# Nanobody substitutions against an ABM domain-containing protein

The target is an ABM domain-containing protein from Actinomycetes: MDNHYVVIIPIEIDDESEDAYLAMWQDGAELMAAQPGFVRASMFRTVVPGSRFTLVTVAEWETAGHWAEAMNVCPMLAQRTAVVHASGYEAIRTVLPRSEKGGTRTAG

The starting nanobody, numbered sequentially along its chain, is: EVQLVESGGGVVQPGGSLRLSCAASGFTFINYLMEWVRQAPGKGPEWVSSISQLGSATLYADSVKGRFTISRDNSKNTLYLQMNSLRPEDTALYYCARGVFNPRSPGRVTYDYSSQGTLVTVSS

The predicted pose of the binder on its target:
């Protein structure tokens, strides 16, 4: 089981342009979702006032090669009303919750 | 081979209408955001309009908003621009382009292929 390739795209965009950008993002995401190696993509909106990046995309691919092929077939497009700062990442450190030790877990 | 072939230009009086078409071949049309760009005499290229792959989003330059409508028919691999209420300042060579992402120029639209252009002249 492998370390997914993660594309993270911080986005600078005006409030008045956000709806059109999100619709455009959805069209692109639907097409990317049909490509080999796509795992998932989420669009996040900041809940912190004054943030430089009001939107952030996080997309997971099985490998960087899958992402590269998808971009050749279905290029992710720069938007006229947004500045995007895309890059690719792999995890280099992972911390998991501790296992319960010698005790009874409470059902939540 | 990627080809973009536009048509529909011509001479029209102010207030008139034209519809431009751009026929695409040699690539999977639905996978690409498409754009119209124009170049007026003595000026650099000016972005006019964009449409997302499935048509869910359209964008327009302020100078044409409310007068122009971009559309696409993915079953016919064709991009359209309906131009209404035309004005003399809309006079330009209009061409369609296939948009691509350029990570070295974030926030800028880059084109890998464009059509040759069709002339629109708006004069009385």
């Amino acid at each position: 089981m492998d370390n997914h390739y993660v594309v993270i795209i911080p986005i600078e965009i005006d409030d008045e342009s956000e709806d059109a950008y999100l619709a455009m993002w959805q069209d692109g995401a639907e097409l990317m979702a049909a490509q080999p190696g796509f795992v998932r993509a989420s669009m996040f909106r900041t809940v912190v006032p004054g943030s430089r990046f009001t939107l952030v995309t996080v997309a997971e691919w099985e490998t960087a090669g899958h992402w590269a092929e998808a971009m050749n077939v279905c290029p992710m497009l720069a938007q006229r009303t947004a500045v995007v700062h895309a890059s690719g990442y792999e995890a280099i450190r992972t911390v998991l919750p501790r296992s319960e030790k010698g005790g009874t877990r409470t059902a939540g | 081979e990627v080809q973009l072939v536009e048509s529909g230009g011509g001479v029209v009086q102010p207030g008139g209408s034209l519809r431009l078409s751009c026929a695409a071949s040699g690539f999977t049309f639905i996978n690409y955001l498409m754009e119209w760009v124009r170049q007026a005499p003595g000026k650099g290229p000016e972005w006019v309009s964009s449409i997302s792959q499935l048509g869910s989003a359209t964008l327009y330059a302020d100078s044409v908003k409310g007068r122009f409508t971009i559309s696409r028919d993915n079953s016919k691999n064709t991009l359209y621009l309906q131009m209404n209420s035309l004005r003399p300042e809309d006079t330009a060579l209009y061409y369609c382009a296939r948009g691509v992402f350029n990570p070295r120029s974030p926030g800028r639209v880059t084109y890998d292929y464009s059509s040759q252009g069709t002339l629109v002249t708006v004069s009385s």

Every structure and binding effect described here comes from computation, not experiment.

## N31F + Y111I

Does N31F + Y111I cost us any binding? Yes, predicted binding drops, and the starting design remains the parent sequence. F31 still touches target V73 and C74 but lacks asparagine's hydrogen bond to the V73 backbone. I111 gives up tyrosine's hydrogen bond to target R80. Either substitution could be responsible.

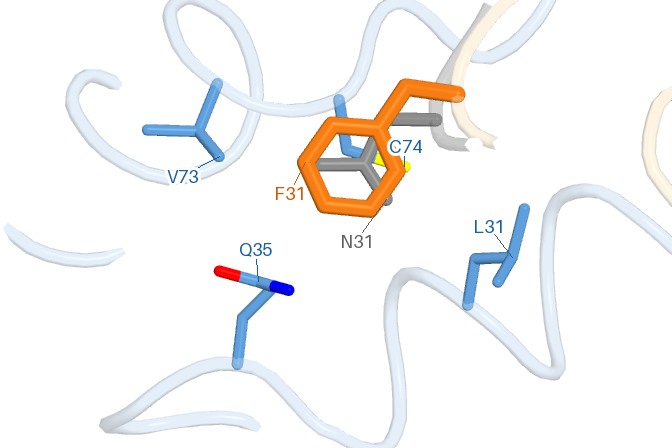
N31F, with the old side chain gray and the new one orange, beside target L31, V73 and C74 in blue. In every panel, a dashed line is a polar contact in that particular model; the description keeps to bonds found in a majority of the models.

## S52I + Y111V

Would S52I + Y111V hurt how the binder sticks? Yes, it is predicted to hurt badly. In the parent sequence, S52 lies against target M24 and hydrogen-bonds to target D27, while Y111 bonds to target R80. Neither new side chain can form such bonds, but the mutant cannot be placed reliably, so its contacts are unknown.

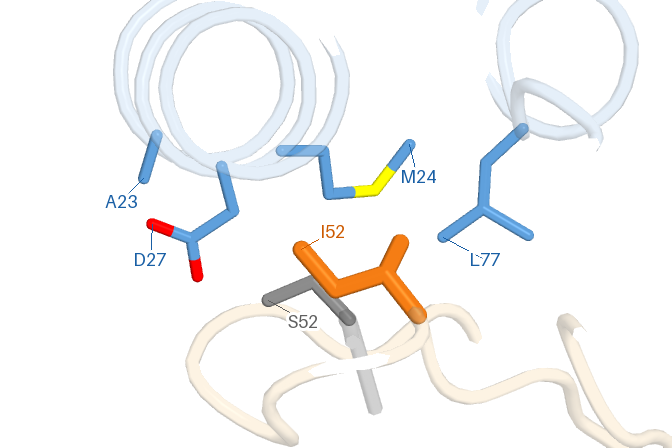
S52I with target A23, M24, D27 and L77.

## F101I + Y111F

Would F101I + Y111F compromise the binder's hold? Probably not; the modelled hold stays about the same. I101 keeps target M71 but loses M76 and L77, including a backbone hydrogen bond to M76. Without a hydroxyl, F111 only grazes target R80. The lost contacts appear dispensable here, but with no gain, the parent sequence stays.

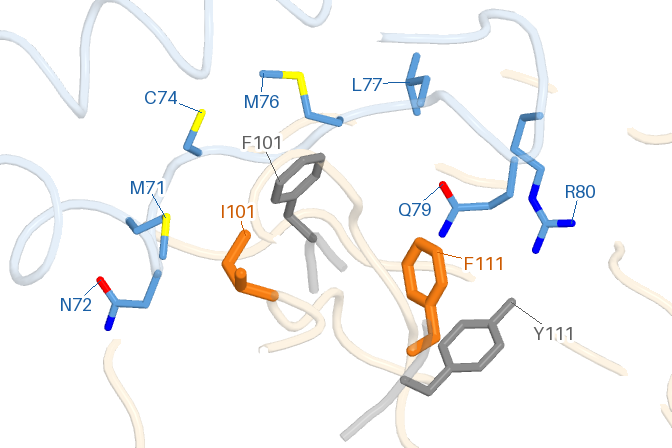
F101I + Y111F with target M71, M76, L77 and R80.

## N31M + L33I

Would ordering N31M + L33I give us a better binder? No, the prediction is an equivalent one, and it is not kept. M31 trades the hydrogen bond to target V73 for added contact with target L31, perhaps an even exchange. I33 meets target M24 and L77 just as leucine does.

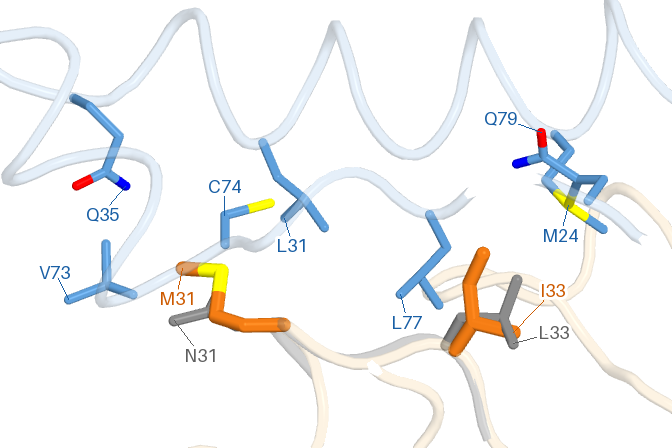
N31M + L33I with target M24, L31, V73, C74 and L77.

## Q53M + G55E

Where does Q53M + G55E land relative to the parent sequence? Below it in predicted binding. M53 keeps target L31 and adds D27, and E55 preserves the backbone hydrogen bond to target D27. The contacts do not explain the loss, though a new negative charge near that aspartate may be unfavorable.

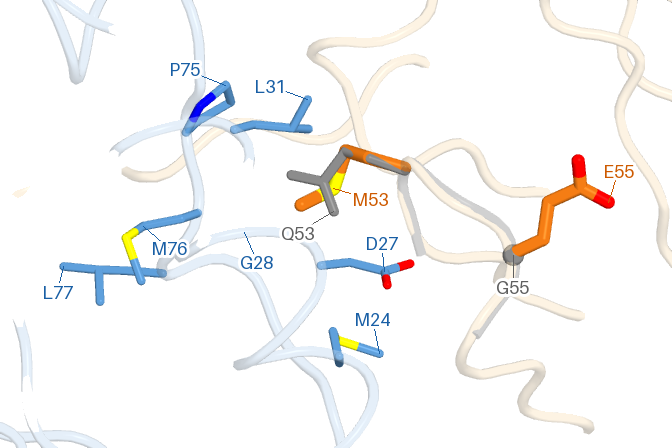
Q53M + G55E with target M24, D27, G28 and L31.

## Y32H

Does Y32H cost us anything in binding? No, it gains predicted binding, and this mutant becomes the parent sequence. Histidine rests on target P75 as tyrosine does, while binder F101 exchanges contact with target M76 for W67. The smaller ring may let the neighboring loops settle better, but its own contacts reveal no clear cause.

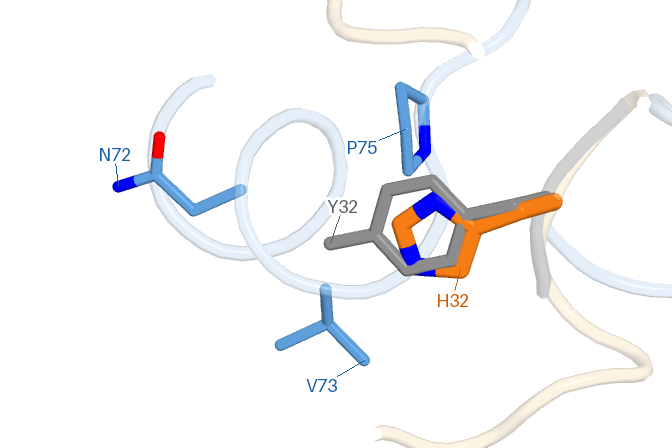
Y32H with target N72, V73 and P75.

## N31Y + Y111E

Would N31Y + Y111E hurt the binder's attachment? Yes, it is predicted to. Y31 adds contact with target L31 but loses the hydrogen bond to target V73, and binder Q53 loses one to the backbone of target P75. E111 turns a marginal contact with target R80 into a salt bridge, yet the pair still fares worse. An aromatic ring at binder position 31 may fit poorly.

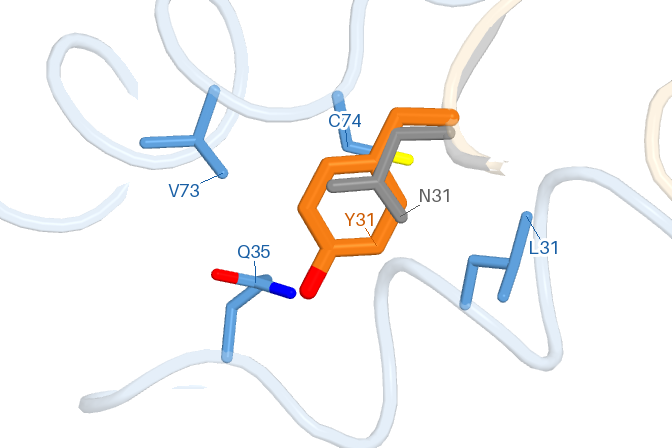
N31Y with target L31, Q35, V73 and C74.

## H32I + S56N

Is H32I + S56N likely to compromise the hold on the target? Yes, the computed hold weakens. I32 still sits against target P75. N56 keeps both backbone and side-chain hydrogen bonds to target D27, but leans on that residue instead of target A23. These modest differences do not show which substitution does the harm.

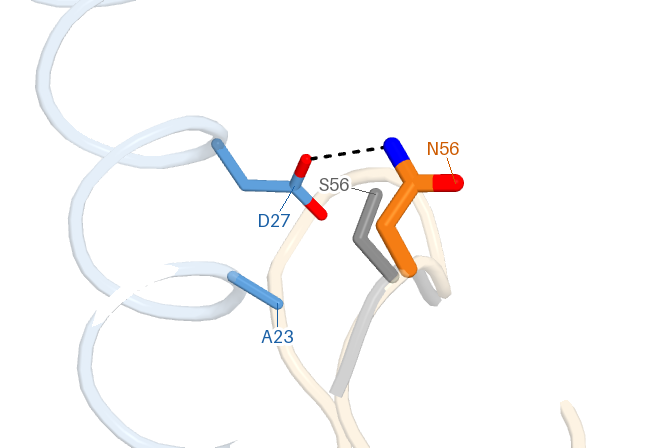
S56N with target A23 and D27.

## F101V + G107Y

Would ordering F101V + G107Y get us a better binder? Yes, by prediction, and both substitutions join the parent sequence. Where glycine only brushes target V84, Y107 hydrogen-bonds to target Y5 and lies against W67, A86, S87 and G88. The smaller V101 keeps target M71 and releases W67, while binder L59 loses target M24. A large ring with a polar tip reaching the target's strands plausibly drives the gain, although this pair alone cannot establish that.

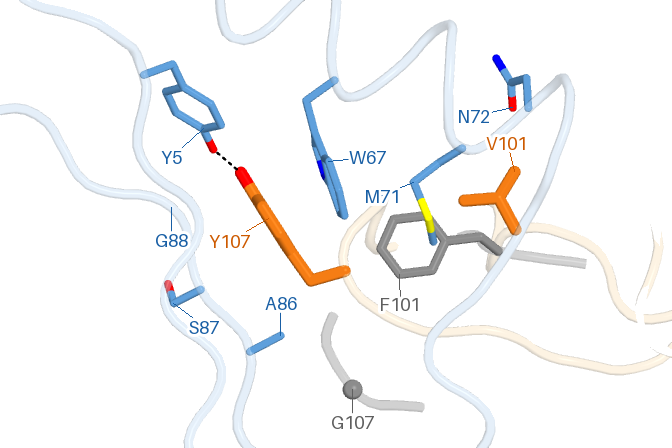
F101V + G107Y, with the old binder laid onto the new pose, beside target Y5, W67, M71 and A86.

## S52N + S56R

Where does S52N + S56R fall against the parent sequence? Far below it in modelled binding. N52 still hydrogen-bonds to target D27, and R56 forms a salt bridge there. However, the backbone hydrogen bonds to D27 from binder positions 54, 55 and 56 disappear, as does contact between binder L33 and target M24. The larger side chains probably disturb a loop that cradles the aspartate, and a charge pair does not compensate.

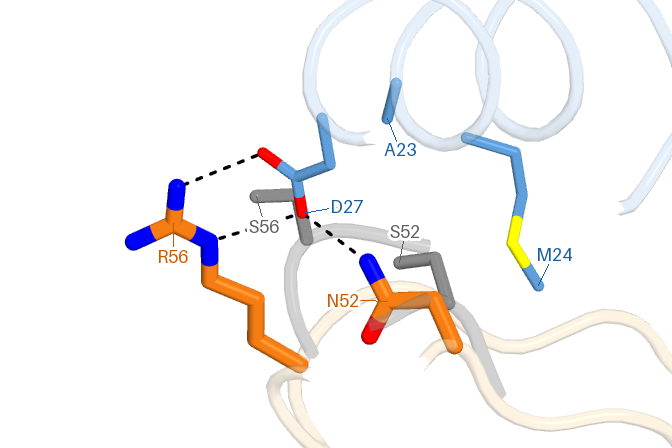
S52N + S56R with target A23, M24 and D27.

## V101F + V109I

Does V101F + V109I cost any binding? No, predicted binding holds about level, and the parent sequence is unchanged. F101 extends beyond target M71 to W67, A68 and N72. I109 keeps target P75 and M76 and adds L77 and A78, with a backbone hydrogen bond to L77. Broader contact does not necessarily improve a design.

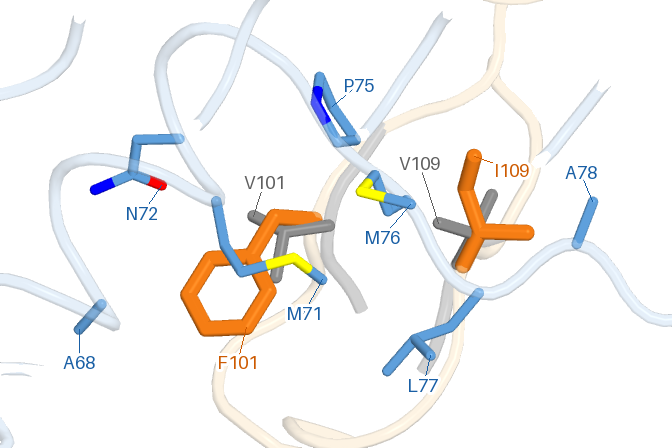
V101F + V109I with target A68, M71, N72, M76 and L77.

## L54I + Y107N

Would L54I + Y107N hurt how well the nanobody sticks? Yes, it is expected to hurt. I54 preserves leucine's contacts with target D27. N107 moves to target V84, H85 and A86, bonding to the A86 backbone but abandoning Y5, W67, S87 and G88. Binder V109 also loses target P75 and M76. Removing the tyrosine seems the likelier cause.

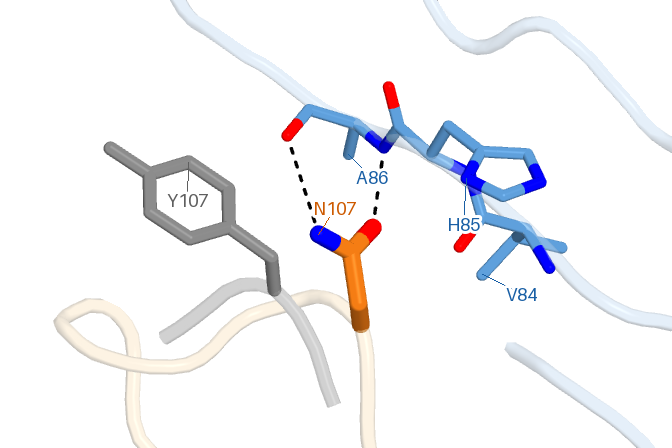
Y107N, with the old binder laid onto the new pose, beside target V84, H85 and A86.

## R108K

Would R108K loosen the binder's hold? That is unlikely; the predicted hold is about the same, and arginine stays. Lysine rests against target Q79, whereas arginine only skims target M71 and Q79. Both are long and positively charged, which may explain why they are interchangeable at this lightly engaged position.

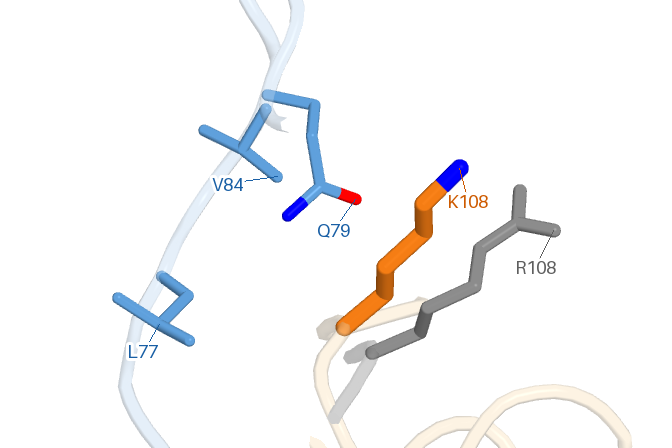
R108K with target L77, Q79 and V84.

## Y107V

Would ordering Y107V improve on the binder we have? No, it gives a worse predicted binder. Valine retains only target A86, losing the hydrogen bond to Y5 and contact with W67, S87 and G88. This lone substitution shows that the tyrosine matters, presumably through its reach, flat ring and hydroxyl, though it does not separate those features.

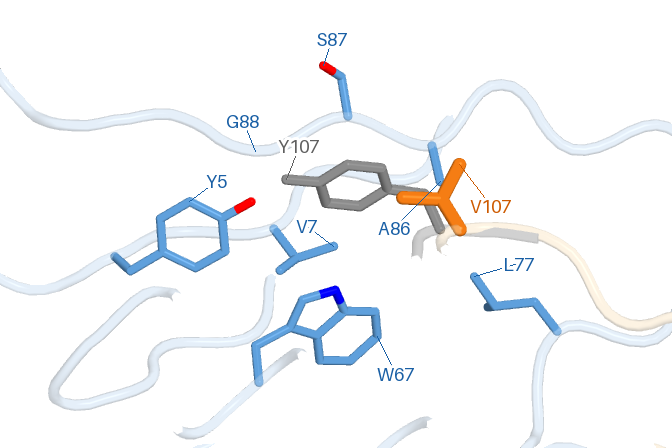
Y107V with target Y5, W67, A86, S87 and G88.

## N31F + Y107G

Where does N31F + Y107G stand relative to the parent sequence? Far below it in computed binding. Glycine replaces tyrosine's interactions around target Y5 and W67 with glancing contacts elsewhere, and binder V109 loses target P75. Binder position 31 shifts from target C74 to L31 and V73. Both substitutions may contribute, since each resembles changes in earlier unfavorable mutants.

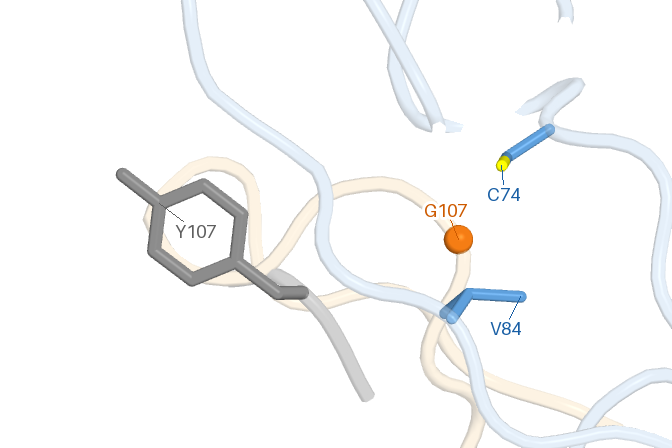
Y107G, with the old binder laid onto the new pose, beside target C74 and V84.

## L54R + A57V

Does L54R + A57V cost us binding? Yes, the predicted loss is large. R54 adds salt bridges to target D27 and E30, and V57 touches target A20, A23 and M24 as alanine does. Yet binder G55 and S56 lose their backbone hydrogen bonds to D27, and S56 leaves A23. Again, extra bulk seems to displace the loop despite attractive charges, though either substitution could be at fault.

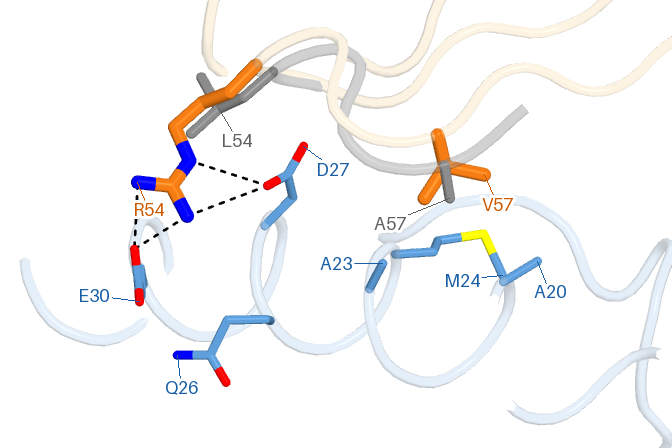
L54R + A57V with target A20, A23, M24, D27 and E30.

## V100I

Would V100I hurt how the binder sticks? No, it has no real predicted effect, and valine stays. Both side chains make only faint contact with target P75, so the extra carbon apparently has little to engage.

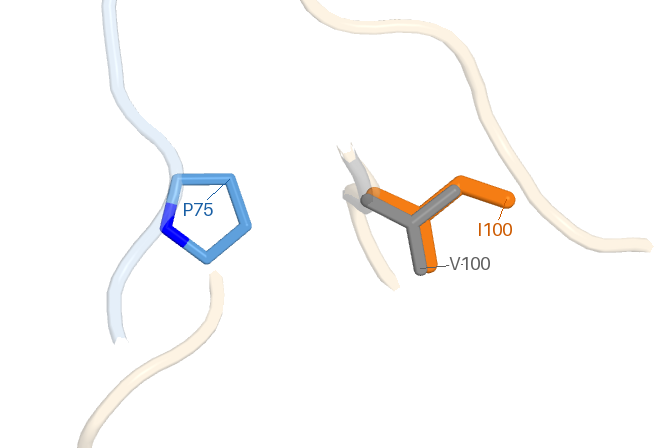
V100I with target P75.

## L33M + A57G

Would L33M + A57G compromise the hold on the target? Probably not; the modelled hold tightens, and both substitutions enter the parent sequence. M33 keeps target A78 and switches from M24 to M76. G57 largely withdraws from target A20, A23 and M24, and binder S56 leaves A23. Meanwhile, binder L59 gains target A20 and M24, and binder W47 gains target T81. Flexible methionine and compact glycine may let this face seat more closely, but neither is tested alone.

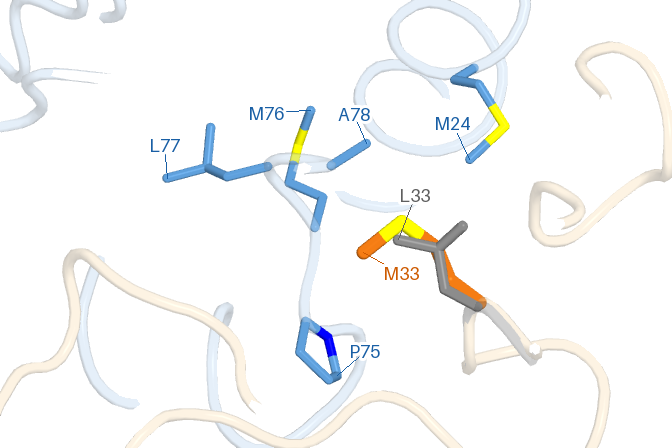
L33M with target M24, M76, L77 and A78.

## I30M + S56K

Would ordering I30M + S56K give us a better binder? No, an equivalent one is predicted, and it is not carried forward. Binder position 30 scarcely reaches target L31 either way. K56 loses serine's side-chain hydrogen bond to target D27 but lies against it and keeps the backbone bond, while binder M33 gains target M24. The backbone at position 56 may therefore matter more than the hydroxyl.

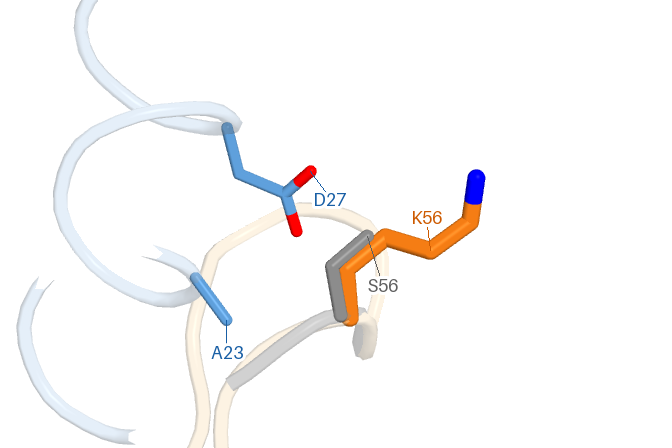
S56K with target A23 and D27.

## Y32H + L33M + A57G + F101V + G107Y

The best design overall carries these substitutions, has a confidently modelled interface, and is predicted to bind far better than the start: EVQLVESGGGVVQPGGSLRLSCAASGFTFINHMMEWVRQAPGKGPEWVSSISQLGSGTLYADSVKGRFTISRDNSKNTLYLQMNSLRPEDTALYYCARGVVNPRSPYRVTYDYSSQGTLVTVSS

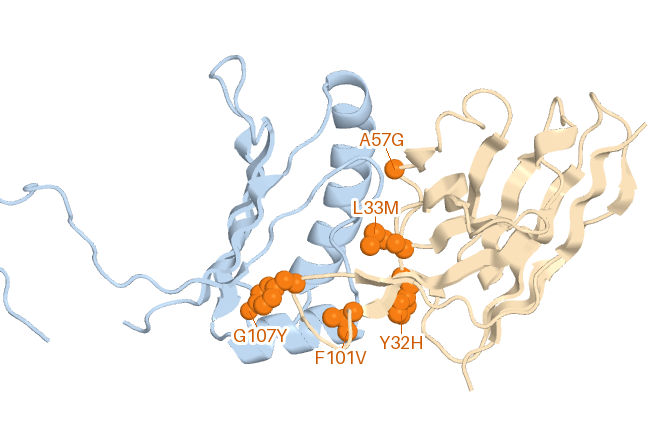
The final complex, with the target pale blue, the binder pale orange and the side chains that differ from the start as orange spheres.

## What this target wants from a binder

The predictions favor a compact binder loop at positions 52 to 57 that surrounds target D27 with the S52 hydroxyl and the backbone of residues 54 to 56. They also favor tyrosine at binder position 107, bonding to target Y5 and covering V7, W67 and A86 to G88.

Along the target's stretch from M71 to A78, the favored binder has N31 bonding to the backbone, histidine at 32 against target P75, and hydrophobic side chains at 33, 101 and 109, with some freedom of size at the last two. Methionine at 33 is favored together with glycine at 57. Binder E35, W47 and Y113 engage target R80, though their importance is untested.

The predictions argue against shrinking binder Y107 or trading the backbone hydrogen bonds around target D27 for salt bridges. With less certainty, because the evidence comes from paired substitutions, they also disfavor an aromatic ring at binder position 31, a larger side chain at 52 and an acidic one at 55.